An arginine stands out on the helical surface of Btr, an HTH-type transcriptional activator from Methylobacterium: a long, charged side chain beside a patch of alanines and leucines. That surface is the target here, and the binder is a nanobody.

Target sequence: MLERGGGGGALTSSQRVSVAPAHVRRAEEYIRAHLDSVLSLPHLAEKAGSSMRSLQEGFRQFRDSTISDFILAQRLDRWRALILASDPEAKVGDLALSVGLGHLGRAAAAYRDRFGEAPSQTLRQRRR

Starting nanobody: EVQLVESGGGLVQAGGSLRLSCVASGINIQTSLLAWYRQPPGNERDWVATITGRIKLYADSVKGRFTVSRDNAKNTLYLQMNSLEPEDTATYYCWDYDNKIWGQGTLVTVSS

Co-folded model of the target and the binder:
């Protein structure tokens, strides 16, 4: 069975992509680089070189997502990565704050919805 | 192919400074989660610092003394180490989260 991981080795046609317009891709890159910041739609549109409407339509059409939901997903993914790859003694809530997740109860619920476990459970599995 | 190559280690007196480099190939460090770890002689590998996007996190033992940064044009991760103490003696490794790849390490020795 041929398994393809992200980023490693030579890329082949198995890298599945929904090709998005440049302004959507620019916004995604900016979002990923600035998760710790307030990410407003007007500012994202400016950084993407696009109108706010065009950017919103682009995310809906090419990512089946609102920009807000995309930002949340990116923050949750980064939160999980930090739990797995930084201070093994960290408090998971402090790591959430570092990626811009300010309402910890809502963040934990969203994390469980996305990953099927609580952030504290992820940390405990790493320690084992 | 993903590779990480550390350099910049050496012998330094306590109180001194040293800058470590980790040259990456096969990944884009601007969007990666990268970390520095260190392994003191005869001990386990300990987490030192993590950088991802603009987020920088540090172990309590190095906060205020060490700074992680990167140069996207050179695809290089840095660890600036100031006010070095003998307890900082270790082999320092960079690590890429997405590919689970370690560099080969660079030795830092801090003499009293």
């Amino acid at each position: 069975m041929l398994e393809r991981g992200g980023g490693g080795g030579a890329l082949t046609s198995s890298q599945r992509v929904s090709v998005a317009p440049a302004h959507v891709r620019r916004a995604e890159e900016y979002i990923r680089a600035h998760l710790d910041s307030v990410l407003s739609l007007p500012h994202l549109a400016e950084k993407a070189g696009s109108s706010m409407r065009s950017l919103q339509e682009g995310f809906r059409q090419f990512r089946d997502s609102t920009i807000s939901d995309f930002i949340l997903a990116q923050r949750l993914d980064r939160w999980r990565a930090l739990i797995l790859a930084s201070d093994p003694e960290a408090k998971v809530g402090d790591l959430a704050l570092s990626v811009g997740l300010g309402h910890l109860g809502r963040a934990a619920a969203a994390y469980r919805d996305r990953f099927g476990e609580a952030p504290s459970q992820t940390l405990r599995q790493r320690r084992r | 192919e993903v590779q990480l190559v550390e350099s910049g280690g050496g012998l330094v007196q306590a109180g001194g400074s040293l800058r470590l480099s980790c040259v990456a190939s096969g990944i884009n460090i601007q969007t990666s989660l990268l970390a520095w770890y260190r392994q003191p002689p005869g001990n386990e590998r300990d987490w030192v610092a993590t950088i991802t996007g603009r987020i920088k996190l540090y172990a309590d033992s190095v906060k205020g003394r060490f700074t992680v940064s990167r140069d996207n044009a050179k695809n290089t991760l840095y660890l600036q180490m100031n006010s070095l103490e003998p307890e900082d003696t270790a082999t320092y490794y960079c690590w890429d989260y997405d590919n689970k790849i370690w560099g080969q390490g660079t030795l830092v020795t801090v003499s009293s």

All structures and outcomes below are a structural model's predictions, plausible but untested by experiment. Numbering runs sequentially along each chain, without an antibody scheme.

The arginine is the target's Arg78, initially hydrogen-bonded to the nanobody's Thr52. Nearby, CDR1 and CDR3 cover the target's Ala81, Leu82, Leu84 and Ala85. Each variant is made from the working design, the best one so far.

## Variant 1: Leu57His

In the nanobody's CDR2, Leu57 only grazes the target's Leu82, Ser86 and Leu95. With histidine in its place, predicted affinity increases. His57 rests against Leu82 and Leu95 and hydrogen-bonds to the target's Ser98. A flat ring with polar nitrogens probably suits a spot where leucines adjoin a hydroxyl. The replacement is kept.

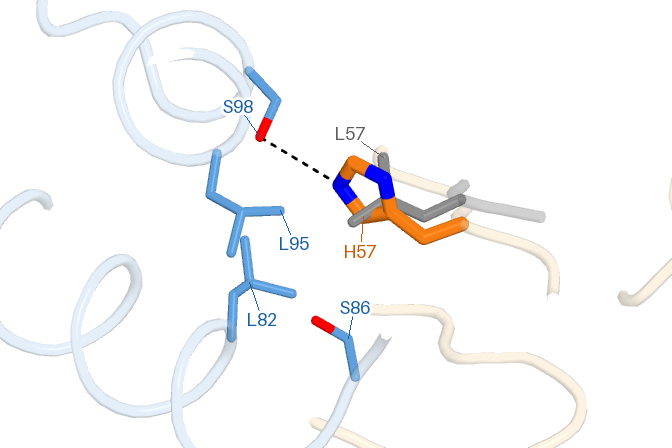
Leu57His, with the old side chain gray, the new one orange, and the target's Leu82, Ser86, Leu95 and Ser98 blue. Here and below, any dashes link polar atoms that lie close in one sampled model; only those that persist from model to model count as bonds in the text.

## Variant 2: His57Lys

Lysine now replaces that histidine, which touches the target's Leu82, Leu95 and Ser98. Predicted affinity falls sharply. Lys57 merely skims the surface, and the nanobody's Thr50, Ile55 and Trp95 lose packing too. A flexible, charged chain apparently cannot reproduce the ring's fit, so His57 stays.

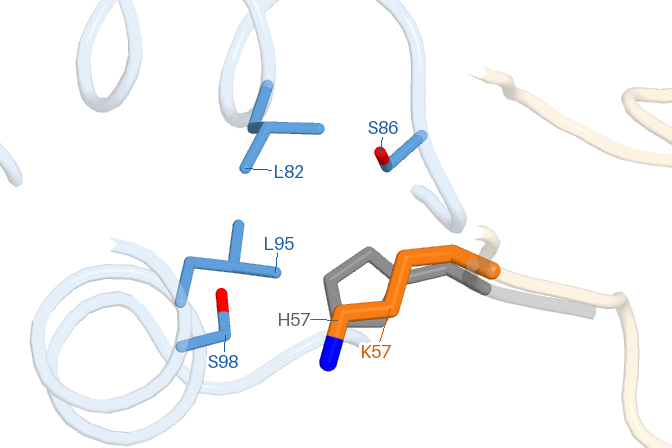
His57Lys beside the target's Leu82, Ser86, Leu95 and Ser98.

## Variant 3: Thr52Glu

Thr52 in CDR2 both leans on and hydrogen-bonds to the target's Arg78. Changing it to glutamate is predicted to weaken binding greatly, and the nanobody can no longer be placed reliably. Glutamate can pair with arginine in principle, but it may be too long for this space. Threonine remains.

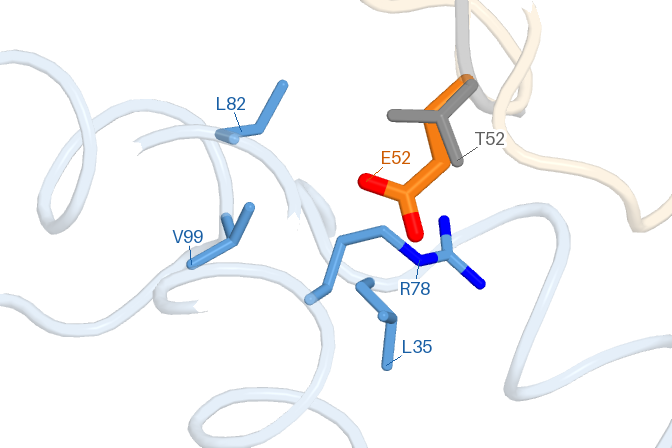
Thr52Glu laid onto the working design's pose, with the target's Leu35, Arg78, Leu82 and Val99.

## Variant 4: Gln30Leu

Leucine replaces the CDR1 glutamine that brushes the target's Ala33. This variant ranks higher and becomes the working design. Leu30 lies against the target's Glu29 and Ala33, while the nanobody's Asn28 gains a hydrogen bond to Glu29. The benefit could come from nonpolar packing, from a better-seated loop, or from both.

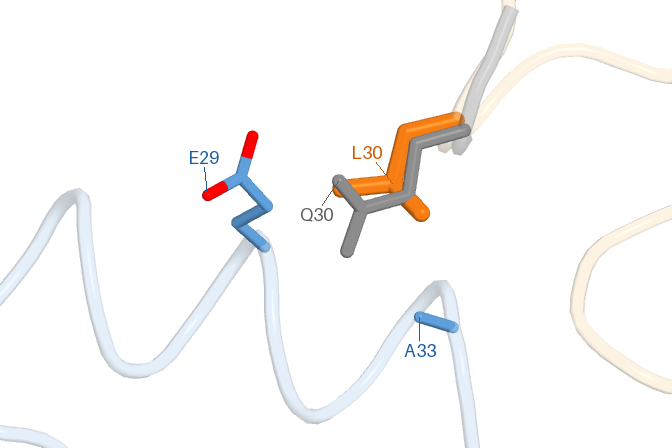
Gln30Leu with the target's Glu29 and Ala33.

## Variant 5: Tyr97Asp

Tyr97 in CDR3 spreads over the target's Ala81, Leu84 and Ala85. When it becomes aspartate, predicted affinity decreases. Asp97 hardly reaches the alanines, and the nanobody's Trp95 comes off Ala85. A short, charged group is probably poor cover for this nonpolar patch, and tyrosine is retained.

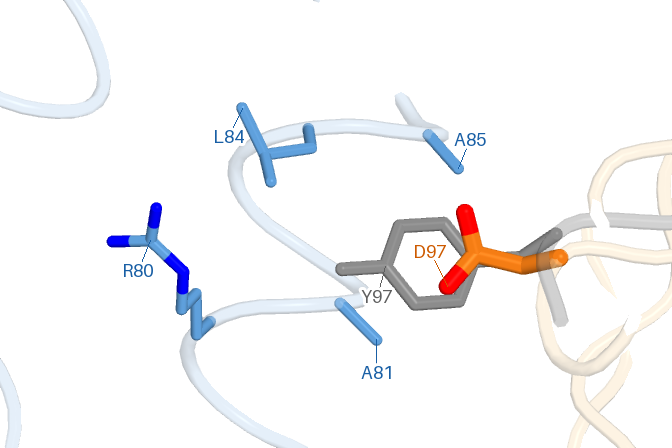
Tyr97Asp facing the target's Arg80, Ala81, Leu84 and Ala85.

## Variant 6: Trp95Tyr

Also in CDR3, Trp95 sits on the target's Ala85. Tyrosine here is predicted to diminish binding substantially. No dependable arrangement of the complex emerges, so there are no new contacts to interpret. With its present neighbours, the position may need the larger ring. The working design is unchanged.

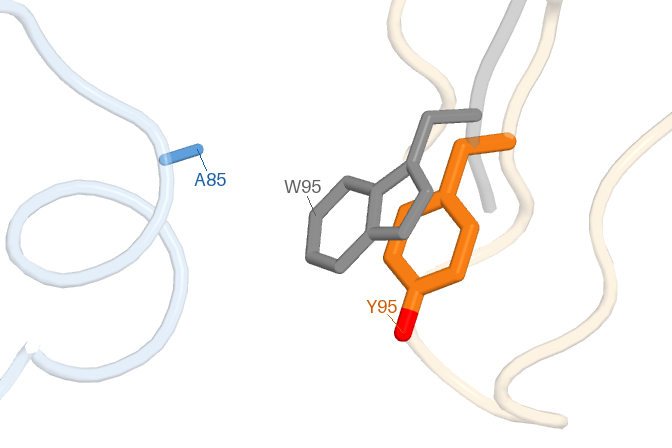
Trp95Tyr near the target's Ala85.

## Variant 7: Ile55His

Histidine takes the place of Ile55, a CDR2 residue touching the target's Asp36, Ser98 and Val99. The variant ranks far lower and is dropped. Its position on the target is uncertain, but one possibility is that a ring fits badly where a compact, branched side chain sat.

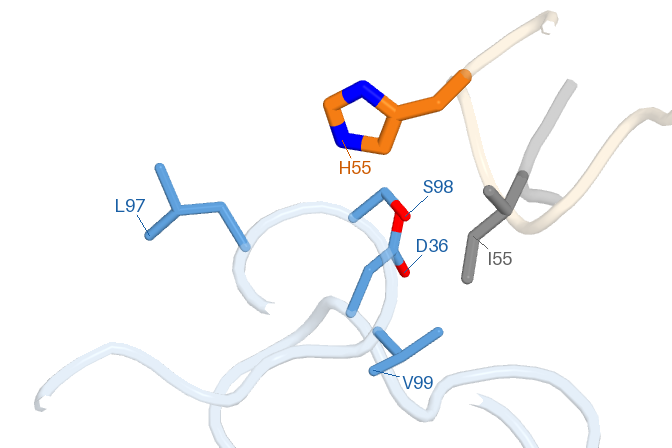
Ile55His among the target's Asp36, Leu97, Ser98 and Val99.

## Variant 8: Tyr97Met

The nanobody's Tyr97, still covering the target's Ala81, Leu84 and Ala85, becomes methionine. Predicted affinity falls steeply. Met97 reaches Leu84 and Ala85 but gives up Ala81, and the nanobody's Trp95 again loses Ala85. Being nonpolar seems insufficient, which suggests that the ring's broad, rigid shape matters. Tyr97 stays.

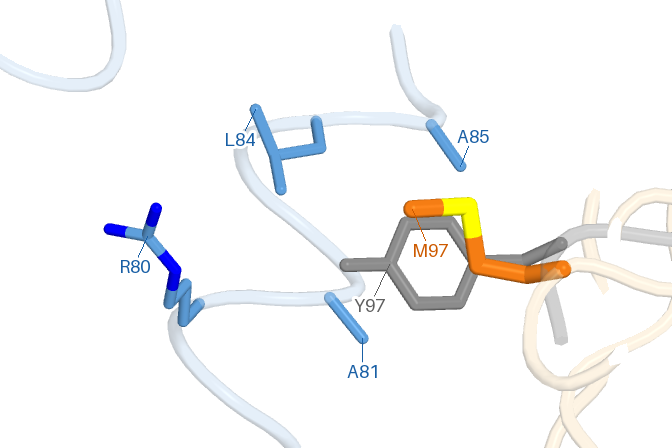
Tyr97Met against the target's Arg80, Ala81, Leu84 and Ala85.

## Variant 9: Ser32Ala

Ser32 in CDR1 has no persistent contact with the target. Removing its hydroxyl to give alanine is predicted to strengthen binding. Ala32 only just reaches the target's Arg78, and the nanobody's Leu30 loses its packing on the target's Ala33, so the contacts do not explain the gain. Ala32 is carried forward.

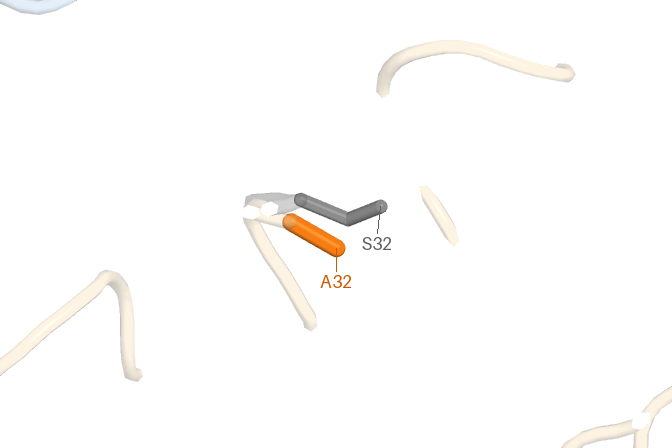
Ser32Ala, with no target residue near enough to be drawn.

## Variant 10: Thr52Asn

The nanobody's Thr52 now touches the target's Leu82 as well as hydrogen-bonding to Arg78. With asparagine there, predicted affinity decreases markedly, and the model finds no convincing placement. Since a neutral amide fares badly just as glutamate does, size or shape is a likelier problem than charge alone. Thr52 is retained.

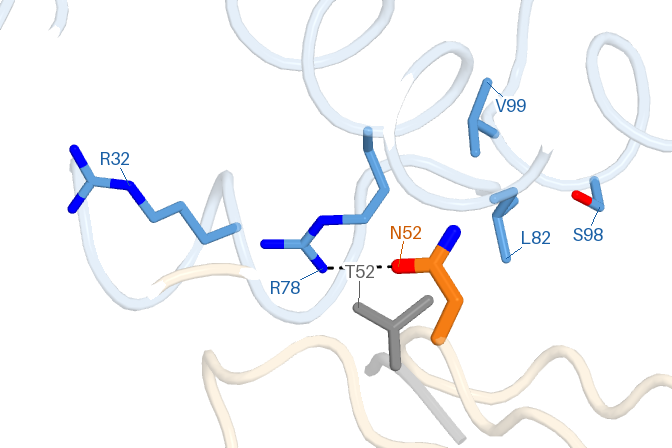
Thr52Asn with the target's Arg32, Arg78, Leu82, Ser98 and Val99.

## Variant 11: Ala35Leu, Ile55Thr and Trp95Tyr

Three nanobody residues change together. Ala35 in CDR1 lightly touches the target's Ala85, Ile55 lies against its Asp36, Ser98 and Val99, and Trp95 rests on Ala85. The combination is predicted to boost binding, and all three replacements enter the working design.

Leu35 covers the target's Ala85 and Ser86, Thr55 keeps only Ser98, and Tyr95 makes no lasting contact. The nanobody's Tyr37 gains a hydrogen bond to the Ala85 backbone, and the backbone of its Arg54 gains one to Asp36. Meanwhile its Asn28 lets go of the target's Glu29, and its Thr50 of Ala85 and Ser86.

Trp95Tyr alone ranks far lower, so context matters. Perhaps Leu35 takes over the tryptophan's place on Ala85 while Thr55 preserves isoleucine's branching, but no single replacement can be credited.

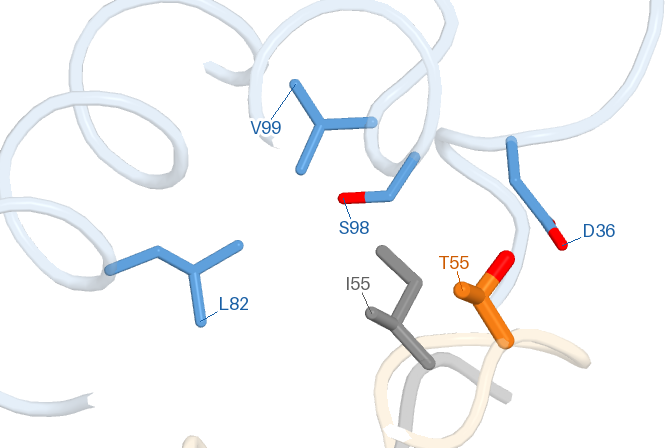
Ile55Thr with the target's Asp36, Leu82, Ser98 and Val99.

## Variant 12: Ala32Thr

Threonine replaces the nanobody's Ala32, which lies at the fringe of the target's Arg78. Predicted affinity is essentially unchanged. Thr32 is just as marginal a contact, and the return of the hydrogen bond from the nanobody's Asn28 to the target's Glu29 brings no evident advantage. Alanine stays.

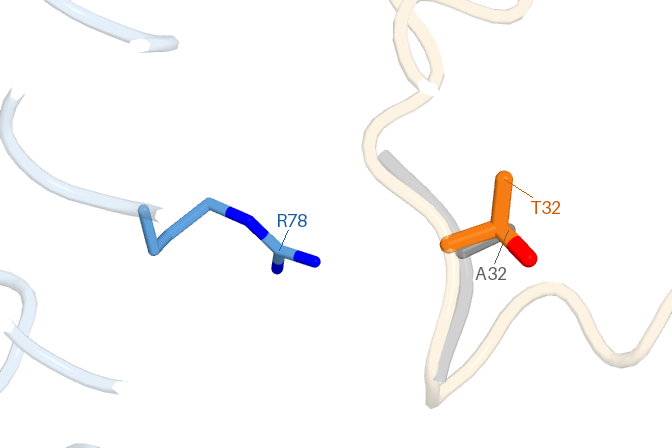
Ala32Thr next to the target's Arg78.

## Variant 13: Leu33Phe

Leu33 in CDR1 nestles among the target's Arg78, Ala81 and Leu82. The phenylalanine variant ranks much lower and is set aside. The ring touches the same residues, but the nanobody's Thr31 loses its backbone hydrogen bond to Arg78, and its Leu35 leaves the target's Ala85 and Ser86. The nanobody's Asp60 gains a backbone hydrogen bond to the target's Asp87, though their negative charges come close. The extra bulk probably shifts the whole interface.

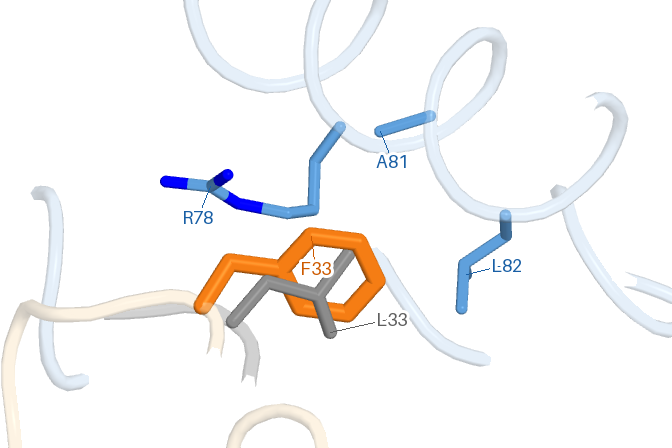
Leu33Phe among the target's Arg78, Ala81 and Leu82.

## Variant 14: Arg54Lys

Arg54 in CDR2 holds the target's Asp36 through a salt bridge and a backbone hydrogen bond. Lysine leaves predicted affinity about level. It keeps the backbone bond and trades the salt bridge for a hydrogen bond to the target's Ser37, apparently an even exchange. The working design keeps arginine.

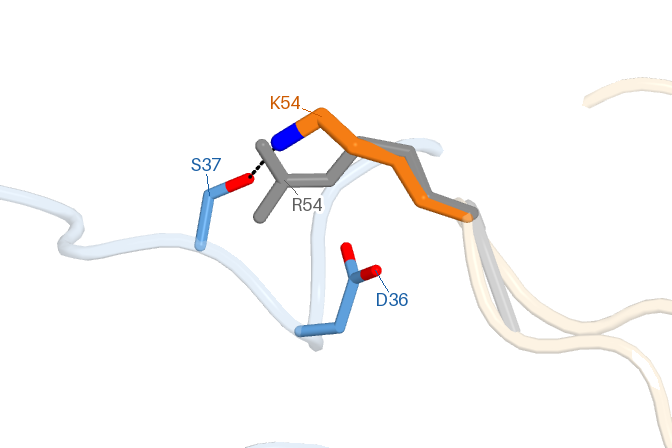
Arg54Lys beside the target's Asp36 and Ser37.

## Variant 15: Tyr97Arg

Arginine replaces the CDR3 tyrosine lying across the target's Ala81, Leu84 and Ala85. This is predicted to weaken binding severely, and no trustworthy model of the complex results. Losing the ring and bringing charge to a nonpolar surface are both plausible costs. Tyr97 remains.

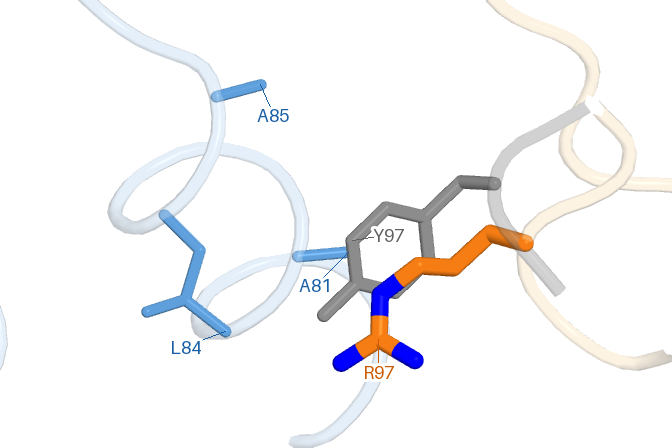
Tyr97Arg with the target's Ala81, Leu84 and Ala85.

## Variant 16: Thr31Ile

Thr31 in CDR1 contacts the target's Glu29, Arg32 and Ala33, and its backbone hydrogen-bonds to Arg78. With isoleucine, the variant ranks about the same. Ile31 loses Ala33 but preserves the rest, suggesting that the threonine hydroxyl is dispensable. The replacement is not adopted.

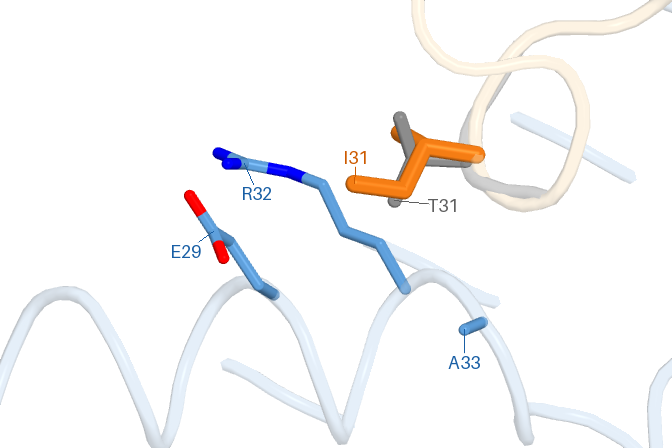
Thr31Ile against the target's Glu29, Arg32 and Ala33.

## Variant 17: Leu35Tyr, Thr55Asn and Tyr97Leu

Before these replacements, the nanobody's Leu35 touches the target's Ala85 and Ser86, Thr55 touches Ser98, and Tyr97 covers Ala81, Leu84 and Ala85. Predicted affinity falls a long way, and none is kept. With the complex poorly defined, blame cannot be assigned, although the loss of Tyr97 is a reasonable suspect given the single replacements there.

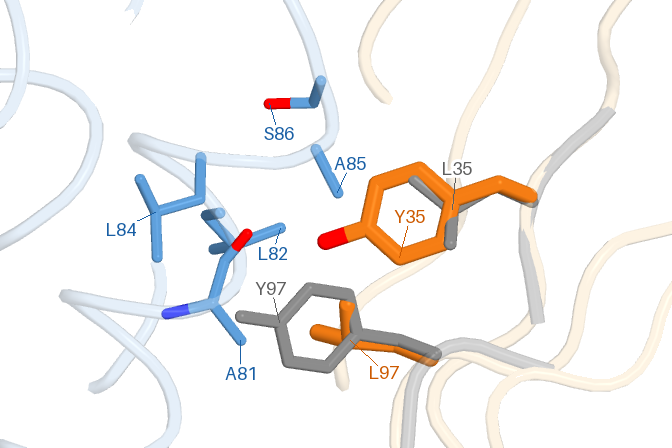
Tyr97Leu and Leu35Tyr laid onto the working design's pose, with the target's Ala81, Leu82, Leu84, Ala85 and Ser86.

## Variant 18: Leu33Ile, Thr52Val and Arg54Lys

Here the nanobody changes at Leu33, which meets the target's Arg78, Ala81 and Leu82, at Thr52, which rests on Leu82, and at Arg54, which pairs with Asp36. The set is predicted to diminish binding greatly and is discarded. Ile33 retains only Arg78, Val52 still touches Leu82, and Lys54 keeps the backbone bond without the salt bridge. The nanobody's Asp60 again approaches the target's Asp87. Because Arg54Lys alone is neutral, the cost more likely involves position 33 or 52.

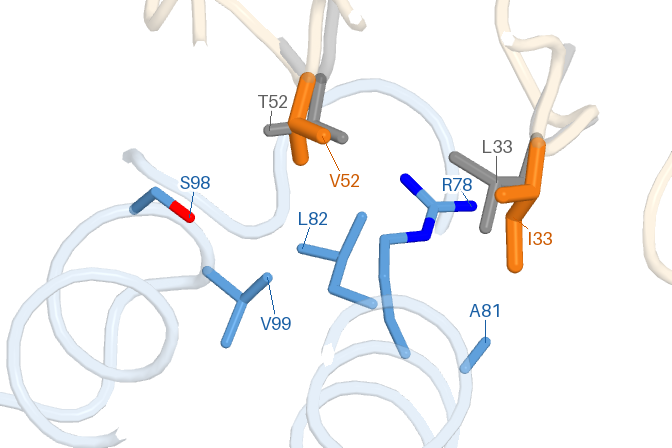
Thr52Val and Leu33Ile with the target's Arg78, Ala81, Leu82, Ser98 and Val99.

## Variant 19: Asn28Ser, Thr31Val and Leu35Met

These replacements all lie in CDR1. Asn28 currently has no stable contact, Thr31 meets the target's Glu29, Arg32, Ala33 and Arg78, and Leu35 covers its Ala85 and Ser86. Predicted affinity decreases sharply, so the working design stands. Val31 keeps Arg32 and the backbone bond to Arg78, while Met35 keeps only Ala85. Despite some new contacts elsewhere, the nanobody's Leu33 leaves the target's Ala81 and Leu82, and its Tyr37 loses the bond to Ala85. Looser central packing probably matters, though it cannot be traced to one replacement.

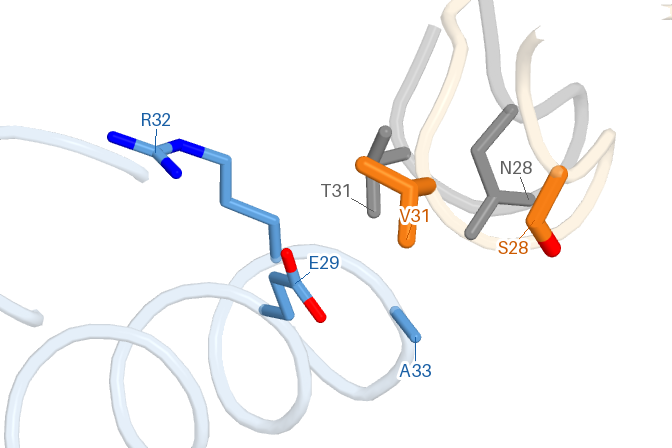
Thr31Val and Asn28Ser near the target's Glu29, Arg32 and Ala33.

## What this target favors

The best design overall is variant 11, which carries Gln30Leu, Ser32Ala, Ala35Leu, Ile55Thr, Leu57His and Trp95Tyr. It ranks far higher than the starting nanobody, and its interface is predicted with confidence.

Final nanobody: EVQLVESGGGLVQAGGSLRLSCVASGINILTALLLWYRQPPGNERDWVATITGRTKHYADSVKGRFTVSRDNAKNTLYLQMNSLEPEDTATYYCYDYDNKIWGQGTLVTVSS

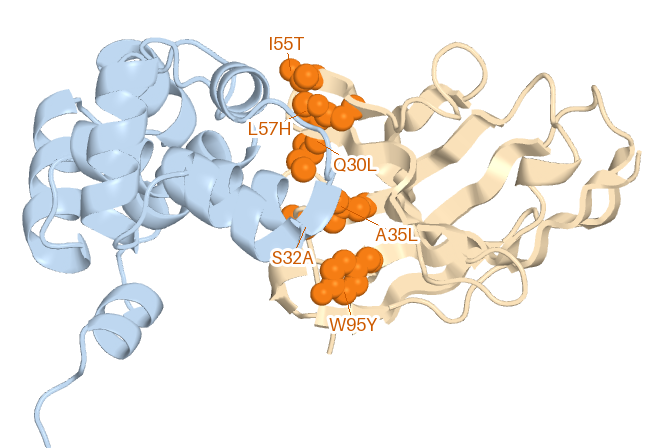
The final complex, with the target pale blue, the nanobody pale orange and the side chains that differ from the start as orange spheres.

The predictions favor closely fitted cover over the target's nonpolar patch from Ala81 to Ala85. The nanobody supplies it with leucines at 33 and 35 and the ring of Tyr97, while framework Tyr37 bonds to the Ala85 backbone and framework Trp47 rests on the target's Ser86 and Asp87.

Around that centre, they favor compact threonines at nanobody positions 52 and 55, and a histidine at 57 that can hydrogen-bond to the target's Ser98. Leucine at 30 and alanine at 32 each raise predicted affinity, though neither is a main contact in the end. Positions 31 and 54 bond through their backbones to the target's Arg78 and Asp36, and allow some latitude: threonine or isoleucine at 31, arginine or lysine at 54.

On the nanobody, the predictions argue against phenylalanine at 33, longer polar side chains at 52, histidine at 55, lysine at 57, and charged or flexible substitutes for Tyr97. They also disfavor Trp95Tyr on its own, accepting it here only alongside Ala35Leu and Ile55Thr.